# Tuning a nanobody against N-acetylglutamate synthase

The target is an N-acetylglutamate synthase from Actinomycetes, or possibly one domain of it: MINYDGRRFRNPADDDGVIARYHQRGDLVWAYFAGGPVRRGAATGVCERDGVLRLAYTMVLADGAVIAGHTRTTPEHTEHGVLRLREEWERYGSDSATGVSYLEEVR

The starting binder is a nanobody, numbered sequentially along its chain: EVQLVESGGGVVQPGGSLRLSCAASGFTFSSYSMYWYRQAAGIERELIASIASNGYIFYADSVKGRFTISRDNSENTMYLQMNSLRAEDTGLYYCVKAKGRGMYPFFGGFPGHWGQGTLVTVSS

Backbone model:
């Protein structure tokens, strides 16, 4: 069972220094992230038994855009043993869209 | 003024191939991540591939192994080679410029400017 508490993640494709810090109490999970194009972001949700997260998120970008959405996050391990989070995301609003992205744990 | 012009869409049979192009102007192309999104009728737009300014490439699981994204910074052009096409690949394909430099993080890309789209129809 994966415990997310105190763990930090970054997008491996992003060299702008955005770091997410995850917290967990029981099945409750929340996270904060900032850096690069992200002025401030937060996510809140639940962790299922298999370590899958269902999170809602918001963020404010450096240009003032406000984004809200949700994600289903599946934990994976890379061939080098690094914890990677596969995020199936959906954004709400006039520019709504879906997709997949990845975060990797920072050691 | 930012302009993104997609081309290469058309009608193709299942199993066929198409190559999409996106001609870009009005910005320093090499400095920005670029995306391909697609939209089927009645469905949210889906990020299917991206290529970062630093060369990092991402593919959605639905197209991984069948589609190849590339860019030619000297020609200000992005490409999408689509092989082994299936009916579910039918949709409007958009070329998208990132909102800012290095913006392919957390919960998806940050699309800034969108092209008009090029239609791909896969039918028997």
């Amino acid at each position: 069972m994966i415990n997310y508490d105190g763990r930090r993640f970054r997008n491996p494709a992003d060299d702008d220094g955005v770091i997410a810090r995850y917290h967990q109490r029981g099945d409750l999970v929340w996270a904060y992230f900032a850096g690069g194009p992200v002025r401030r972001g937060a996510a809140t949700g639940v962790c299922e038994r298999d370590g899958v997260l269902r999170l809602a998120y918001t963020m404010v970008l450096a240009d003032g855009a406000v984004i809200a959405g949700h994600t289903r996050t599946t934990p994976e391990h890379t061939e080098h043993g690094v914890l990677r989070l596969r995020e199936e995301w959906e954004r709400y609003g006039s520019d709504s869209a879906t997709g997949v992205s990845y975060l990797e744990e920072v050691r | 003024e930012v302009q993104l012009v997609e081309s290469g869409g058309g009608v193709v049979q299942p199993g066929g191939s198409l190559r999409l192009s996106c001609a870009a102007s009005g910005f320093t192309f090499s400095s920005y991540s670029m995306y391909w999104y697609r939209q089927a009728a009645g469905i949210e737009r889906e990020l299917i591939a991206s290529i970062a300014s630093n060369g990092y490439i991402f593919y959605a699981d639905s197209v991984k192994g069948r589609f190849t994204i590339s860019r030619d910074n000297s020609e200000n052009t992005m490409y999408l080679q689509m092989n082994s096409l299936r009916a579910e690949d039918t949709g409007l394909y958009y070329c998208v410029k990132a909102k800012g430099r290095g913006m392919y993080p957390f919960f998806g890309g940050f699309p800034g400017h969108w092209g008009q789209g090029t239609l791909v129809t896969v039918s028997s």

The site combines target strands bearing the hydrophobic F33, Y57, M59, L61 and L103, along with the basic R91, and loops bearing P37, D63 and the acidic run D14–D16. The nanobody's third binding loop, CDR3, lays F106, F107 and F110 on the strands. Its CDR2 meets target A13 and Y102, while its framework pairs with the backbone of target T98.

All structures and changes in binding here come from computation, not measurement. Each step alters the current lead, the best design so far, and is compared with it.

## Step 1: F106P

F106P is predicted to be very harmful. The original ring rests against target V18, A20, F33 and L103, whereas the variant has no reliable binding pose. Proline probably both empties this hydrophobic patch and constrains CDR3.

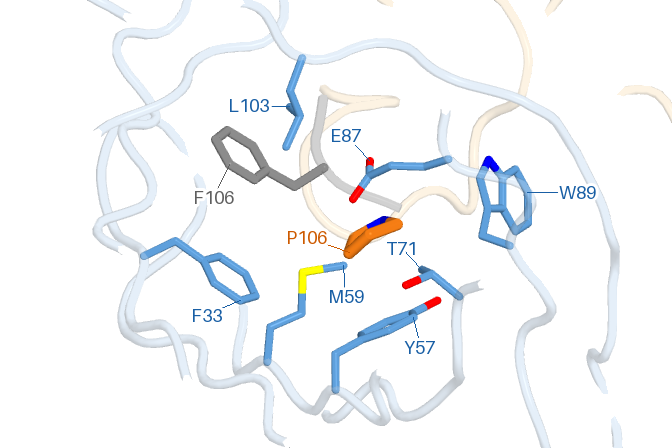
F106P near target F33, Y57 and L103, with the old side chain gray, the new one orange and target residues blue. Only one of the repeated predictions is pictured each time, with dashes for its possible hydrogen bonds; the description keeps to bonds found in a majority of the models.

## Step 2: R101I and F106S

With R101I and F106S, the nanobody is expected to be a much weaker binder, and it cannot be placed with confidence. R101 only grazes target D16, so losing the well-packed F106 ring is the likelier cause, though the pair does not separate them.

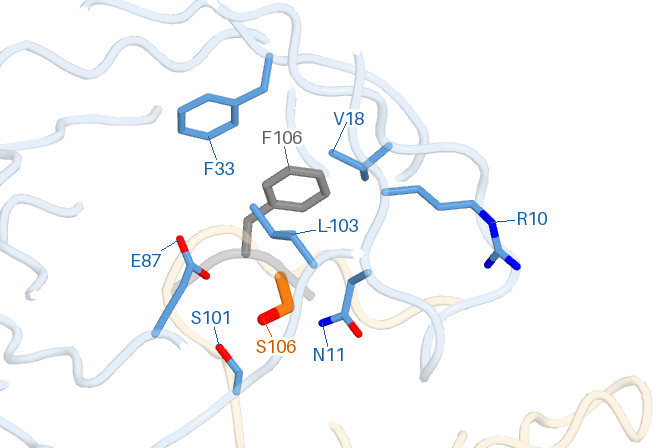
F106S with target V18, F33 and L103.

## Step 3: N54M

N54M, in CDR2, is predicted to do great harm. Asparagine makes only glancing contact with target A13 and D15, yet methionine leaves no trustworthy pose. The contacts do not explain this.

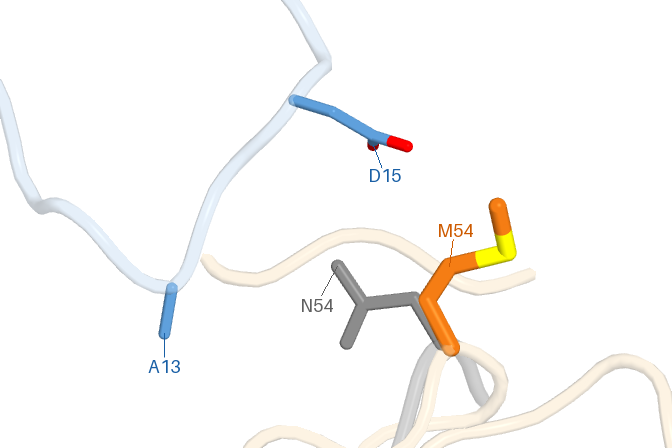
N54M overlaid on the earlier pose, beside target A13 and D15.

## Step 4: G102Y and Y104S

Combining G102Y and Y104S is expected to give a far weaker binder. In the lead, G102 skims target D14 and D16, and Y104 leans on target A13. The variant's placement is uncertain, and either CDR3 substitution could be responsible.

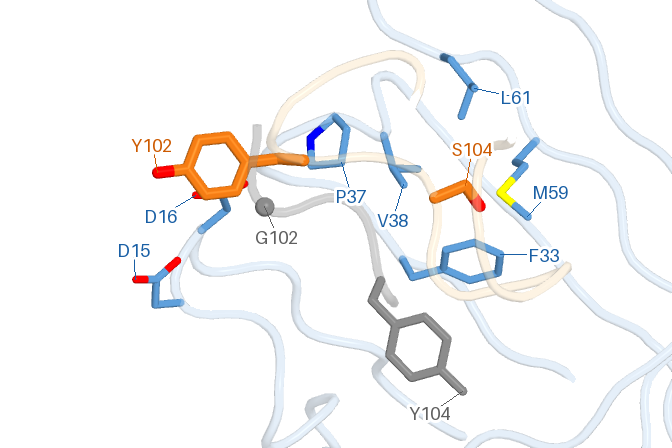
G102Y and Y104S overlaid on the earlier pose, near target D15, D16 and P37.

## Step 5: G102V

G102V alone is predicted to be very harmful, again leaving no dependable pose. Glycine hardly meets target D14 and D16, so its value may lie in permitting a loop shape that valine, and perhaps tyrosine, cannot adopt.

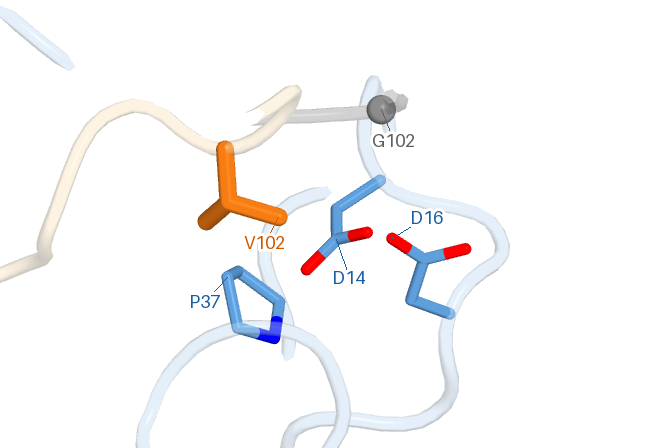
G102V overlaid on the earlier pose, beside target D14, D16 and P37.

## Step 6: Y56R and F110E

Y56R with F110E is expected to bind far more weakly. The lead sets Y56 against target A13 and F110 against target M59, L61, I67 and R91; the variant has no convincing pose. Glutamate plausibly suits that mostly oily surface poorly, but arginine may also contribute.

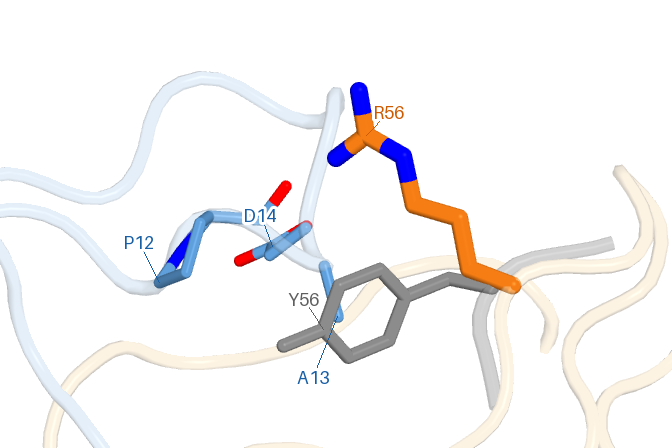
Y56R overlaid on the earlier pose, beside target P12, A13 and D14.

## Step 7: P105F

P105F is predicted to be helpful, and this variant replaces the starting design as the current lead. Both residues merely brush target N11, while framework R45 shifts a hydrogen bond from the backbone of target D95 to S94. These contacts offer little explanation; removing proline may relax CDR3.

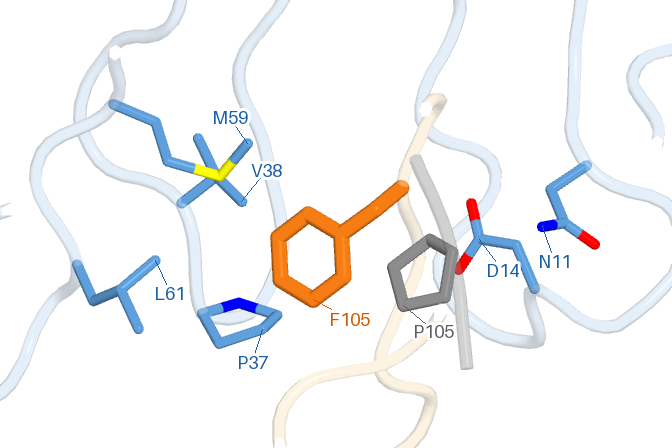
P105F with target N11, D14 and P37.

## Step 8: F107K

F107K is expected to make a much weaker binder. Phenylalanine nestles among target F33, Y57, T71 and E87, with its backbone hydrogen-bonded to target R91. Lysine yields no reliable pose, probably because burying its charge is costly even with E87 nearby.

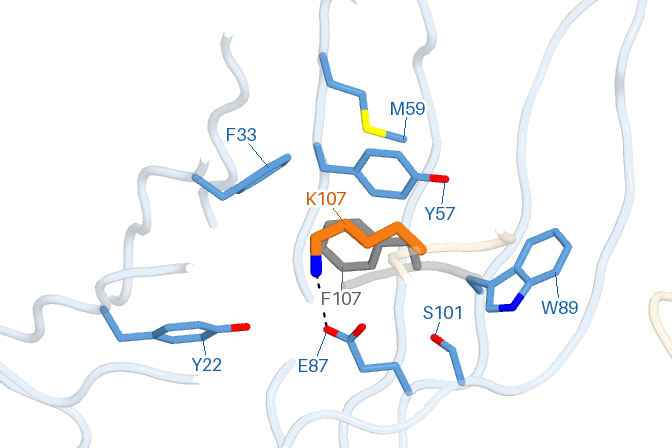
F107K with target F33, Y57 and E87.

## Step 9: Y104T

Y104T is predicted to be harmful. Both side chains contact target D14, and binder F105 even gains contact with target A13. The contacts leave the loss unexplained, though threonine's smaller surface may matter.

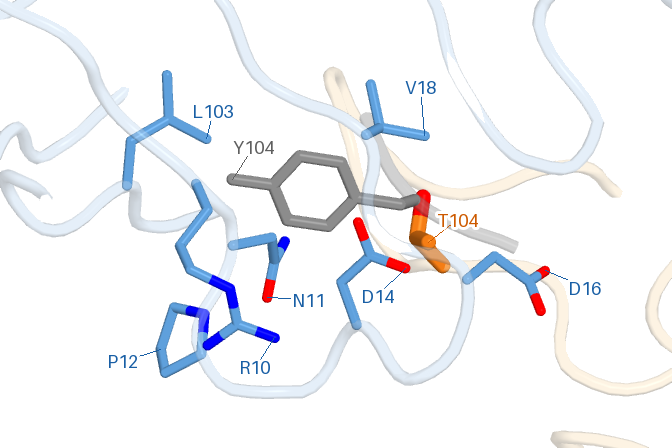
Y104T with target N11, D14 and D16.

## Step 10: M103L and F107Y

Together, M103L and F107Y are expected to weaken binding. L103 settles on target A13, which methionine only grazed. Y107 keeps target F33 and reaches target L103, but loses Y57, T71, E87 and the backbone bond to R91. Its hydroxyl may fit the pocket poorly, although neither substitution is tested alone.

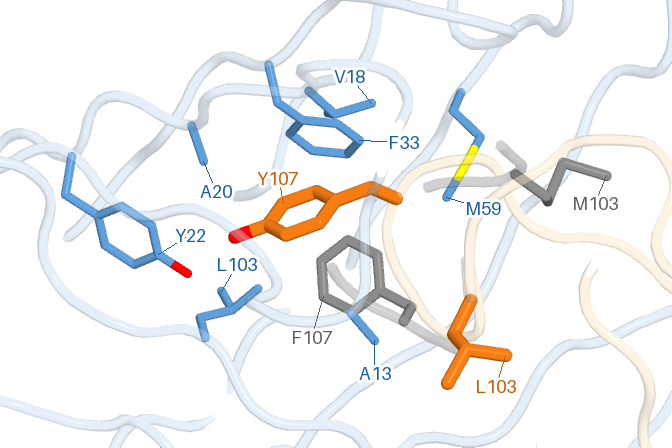
M103L and F107Y near target A13, F33 and L103, with the old binder overlaid on the new pose.

## Step 11: F105W and F110L

F105W with F110L is expected to give a stronger binder, and both enter the current lead. W105 lightly touches target L103 as well as N11, while L110 retains phenylalanine's contacts with target M59 and L61. Such similar contacts do not reveal which substitution helps.

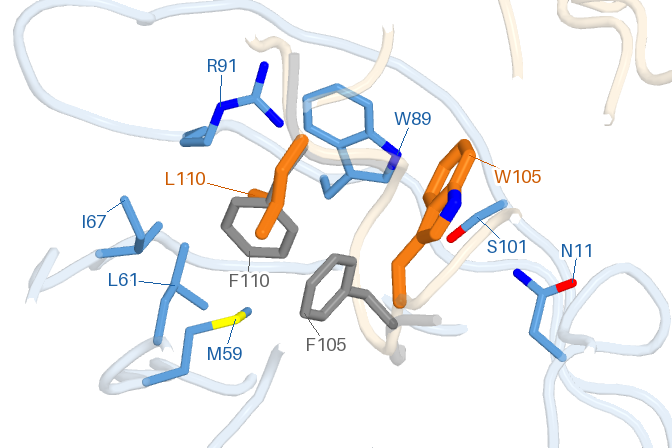
F105W and F110L with target N11, M59 and L61.

## Step 12: L110F

Reverting with L110F is predicted to be harmful, so leucine stays. The ring adds target I67 and R91 to its contacts, but R91 loses a hydrogen bond from binder Y37 and packing from binder P111. In this setting, the larger side chain seems to gain contacts at its neighbors' expense.

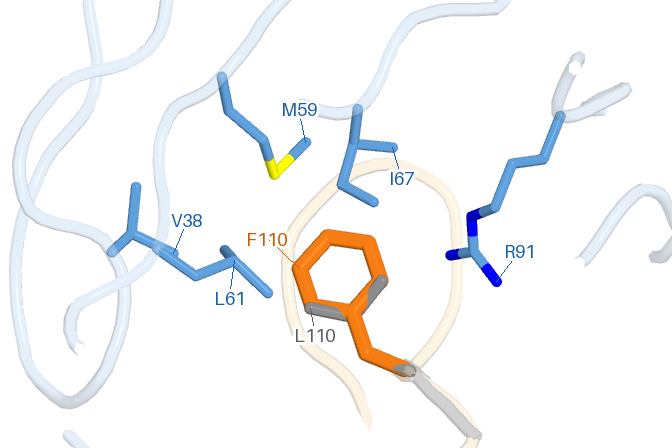
L110F with target M59, L61, I67 and R91.

## Step 13: G100F and L110F

G100F with L110F is predicted to be very helpful, and the pair joins the current lead. Where glycine had no lasting contact, F100 covers target P37, L61, A62 and D63. F110 keeps target M59 and L61 and now reaches P37 and V38. Target D15 also trades its hydrogen bond with binder N54 for bonds to the M103 backbone.

Since L110F alone was unfavorable, G100F makes the difference, probably by covering unused hydrophobic surface.

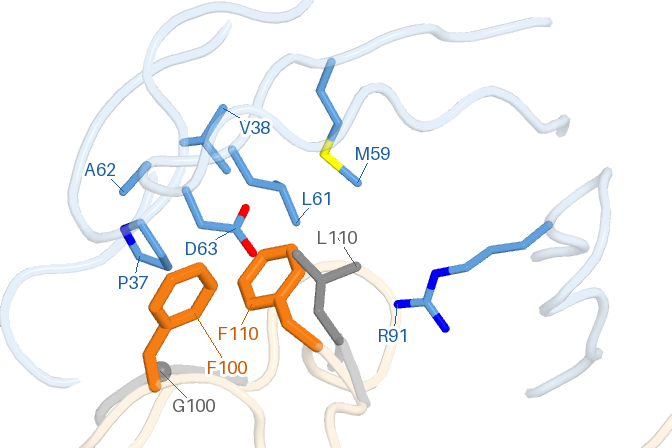
G100F and L110F with target P37, V38, L61 and D63.

## Step 14: F107P and G108N

F107P plus G108N is expected to produce a far weaker binder. P107 makes backbone hydrogen bonds to target W89 and S101 but gives up the ring's packing on Y57, T71 and E87. N108 presses on target W89 and R91, where glycine made little contact. The new interactions apparently cannot replace a filled pocket, though either substitution may hurt.

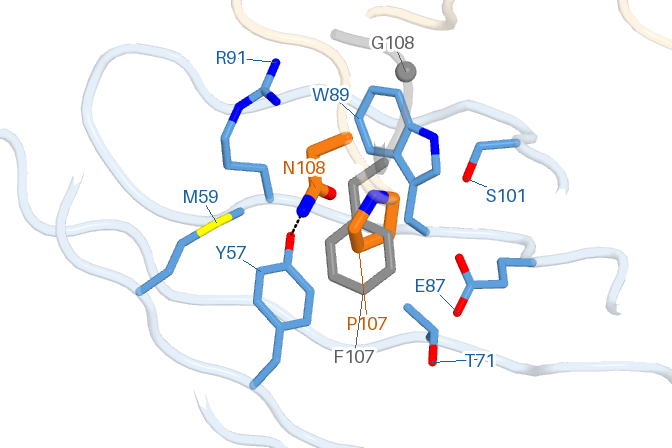
F107P and G108N with target Y57, W89 and R91.

## Step 15: M103R and Y104M

M103R with Y104M is predicted to be harmless but no improvement, so the lead is unchanged. R103 preserves the backbone bonds to target D15 and adds a salt bridge to it. M104 keeps target P37, exchanging D15, G17 and G36 for D14 and V18. Both may be tolerated, or their effects may cancel.

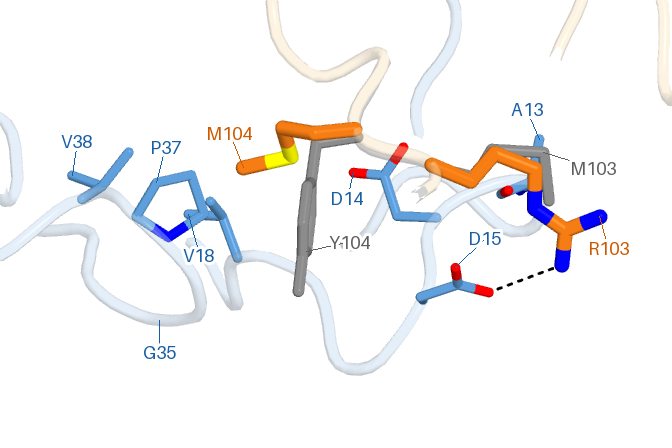
M103R and Y104M with target D14, D15, V18 and P37.

## Step 16: Y104E

The prediction for Y104E is a much weaker binder. Tyrosine spans target D15, G17, G36 and P37, while glutamate retains only P37. Backbone bonds from binder M103 to target D15 and binder W105 to target D14 also vanish, suggesting that the acidic loop repels the new charge.

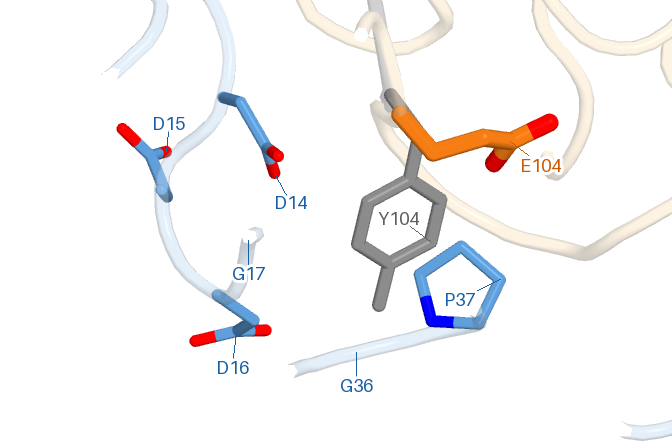
Y104E with target D14, D15, D16 and P37.

## Step 17: M103S and G108R

M103S and G108R together are predicted to be very harmful. S103 keeps the backbone bonds to target D15 but loses packing on A13. Unlike glycine, R108 lies against target W89 and R91, bringing positive charges together. That repulsion is a plausible cause, though it is not isolated.

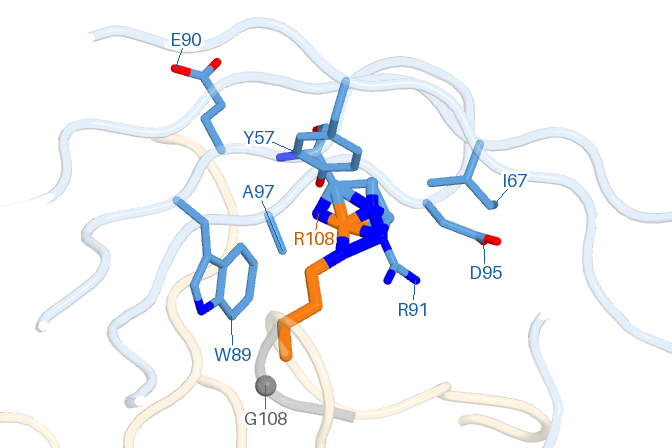
G108R with target W89 and R91.

## Step 18: F110L

F110L is now expected to give a weaker binder, so phenylalanine stays. Leucine holds target P37 and L61 but loses V38 and M59. The preference is the reverse of step 12, suggesting that F100 changes how residue 110 fits their shared patch.

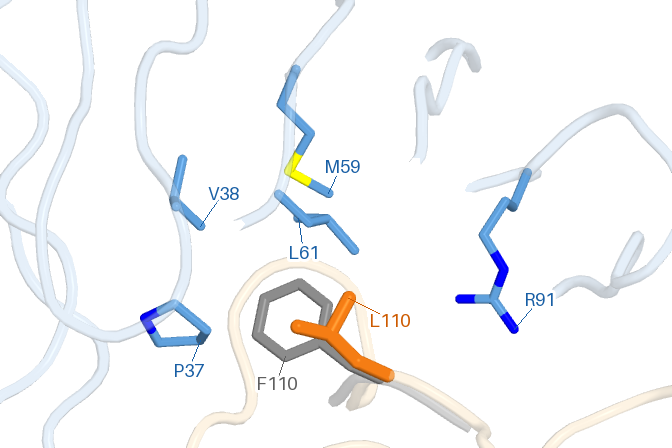
F110L with target P37, V38, M59 and L61.

## Step 19: Y56D and F100W

Y56D with F100W is predicted to be strongly harmful. D56 loses tyrosine's contact with target A13 and brings negative charge toward the acidic loop. W100 keeps target P37, L61 and D63 but not A62. Either change could account for the decline.

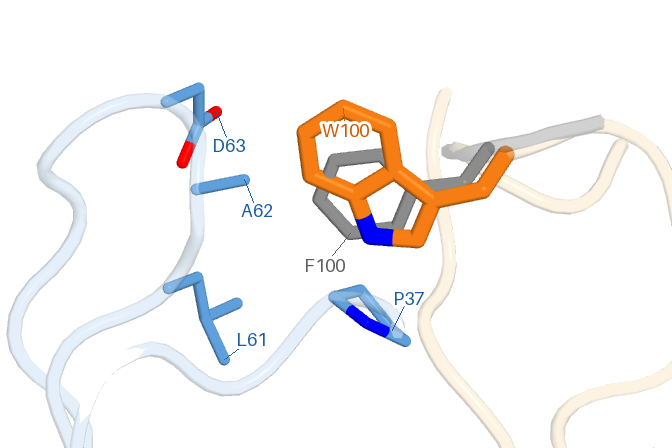
F100W with target P37, L61, A62 and D63.

## The resulting design

The best design is the lead from step 13, which differs from the start by G100F and P105W and is expected to be a much stronger binder: EVQLVESGGGVVQPGGSLRLSCAASGFTFSSYSMYWYRQAAGIERELIASIASNGYIFYADSVKGRFTISRDNSENTMYLQMNSLRAEDTGLYYCVKAKFRGMYWFFGGFPGHWGQGTLVTVSS

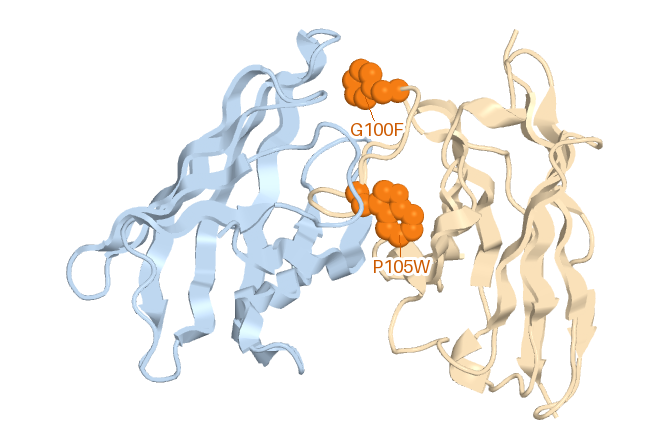
The whole complex, with the target pale blue, the binder pale orange and the G100F and P105W side chains as orange spheres.

## What this target wants from a binder

The predictions favor a hydrophobic CDR3 with phenylalanine at 100, 106, 107 and 110. F106 covers target V18, F33 and L103, F107 sits by target Y57, T71 and E87, and F100 and F110 share the patch around target P37 and L61. Position 110 depends on context: leucine is preferred with G100, and phenylalanine with F100.

Along the target's acidic loop, the models favor a large, uncharged residue at binder 104, with backbone hydrogen bonds from M103 and W105. Position 105 fares better as an aromatic than as proline. Binder Y37, E44, R45 and L47 support the interface around target S96–T98, and binder D61 and K99 form salt bridges with target R86 and D63, though none of these is varied.

The predictions argue against removing the ring at binder 106, putting charge at 107 or an acid at 104, and casually replacing N54 or G102 because their contacts look sparse. Charge at 56 or 110 and larger residues at 108 also look unfavorable, but that evidence comes only from paired substitutions.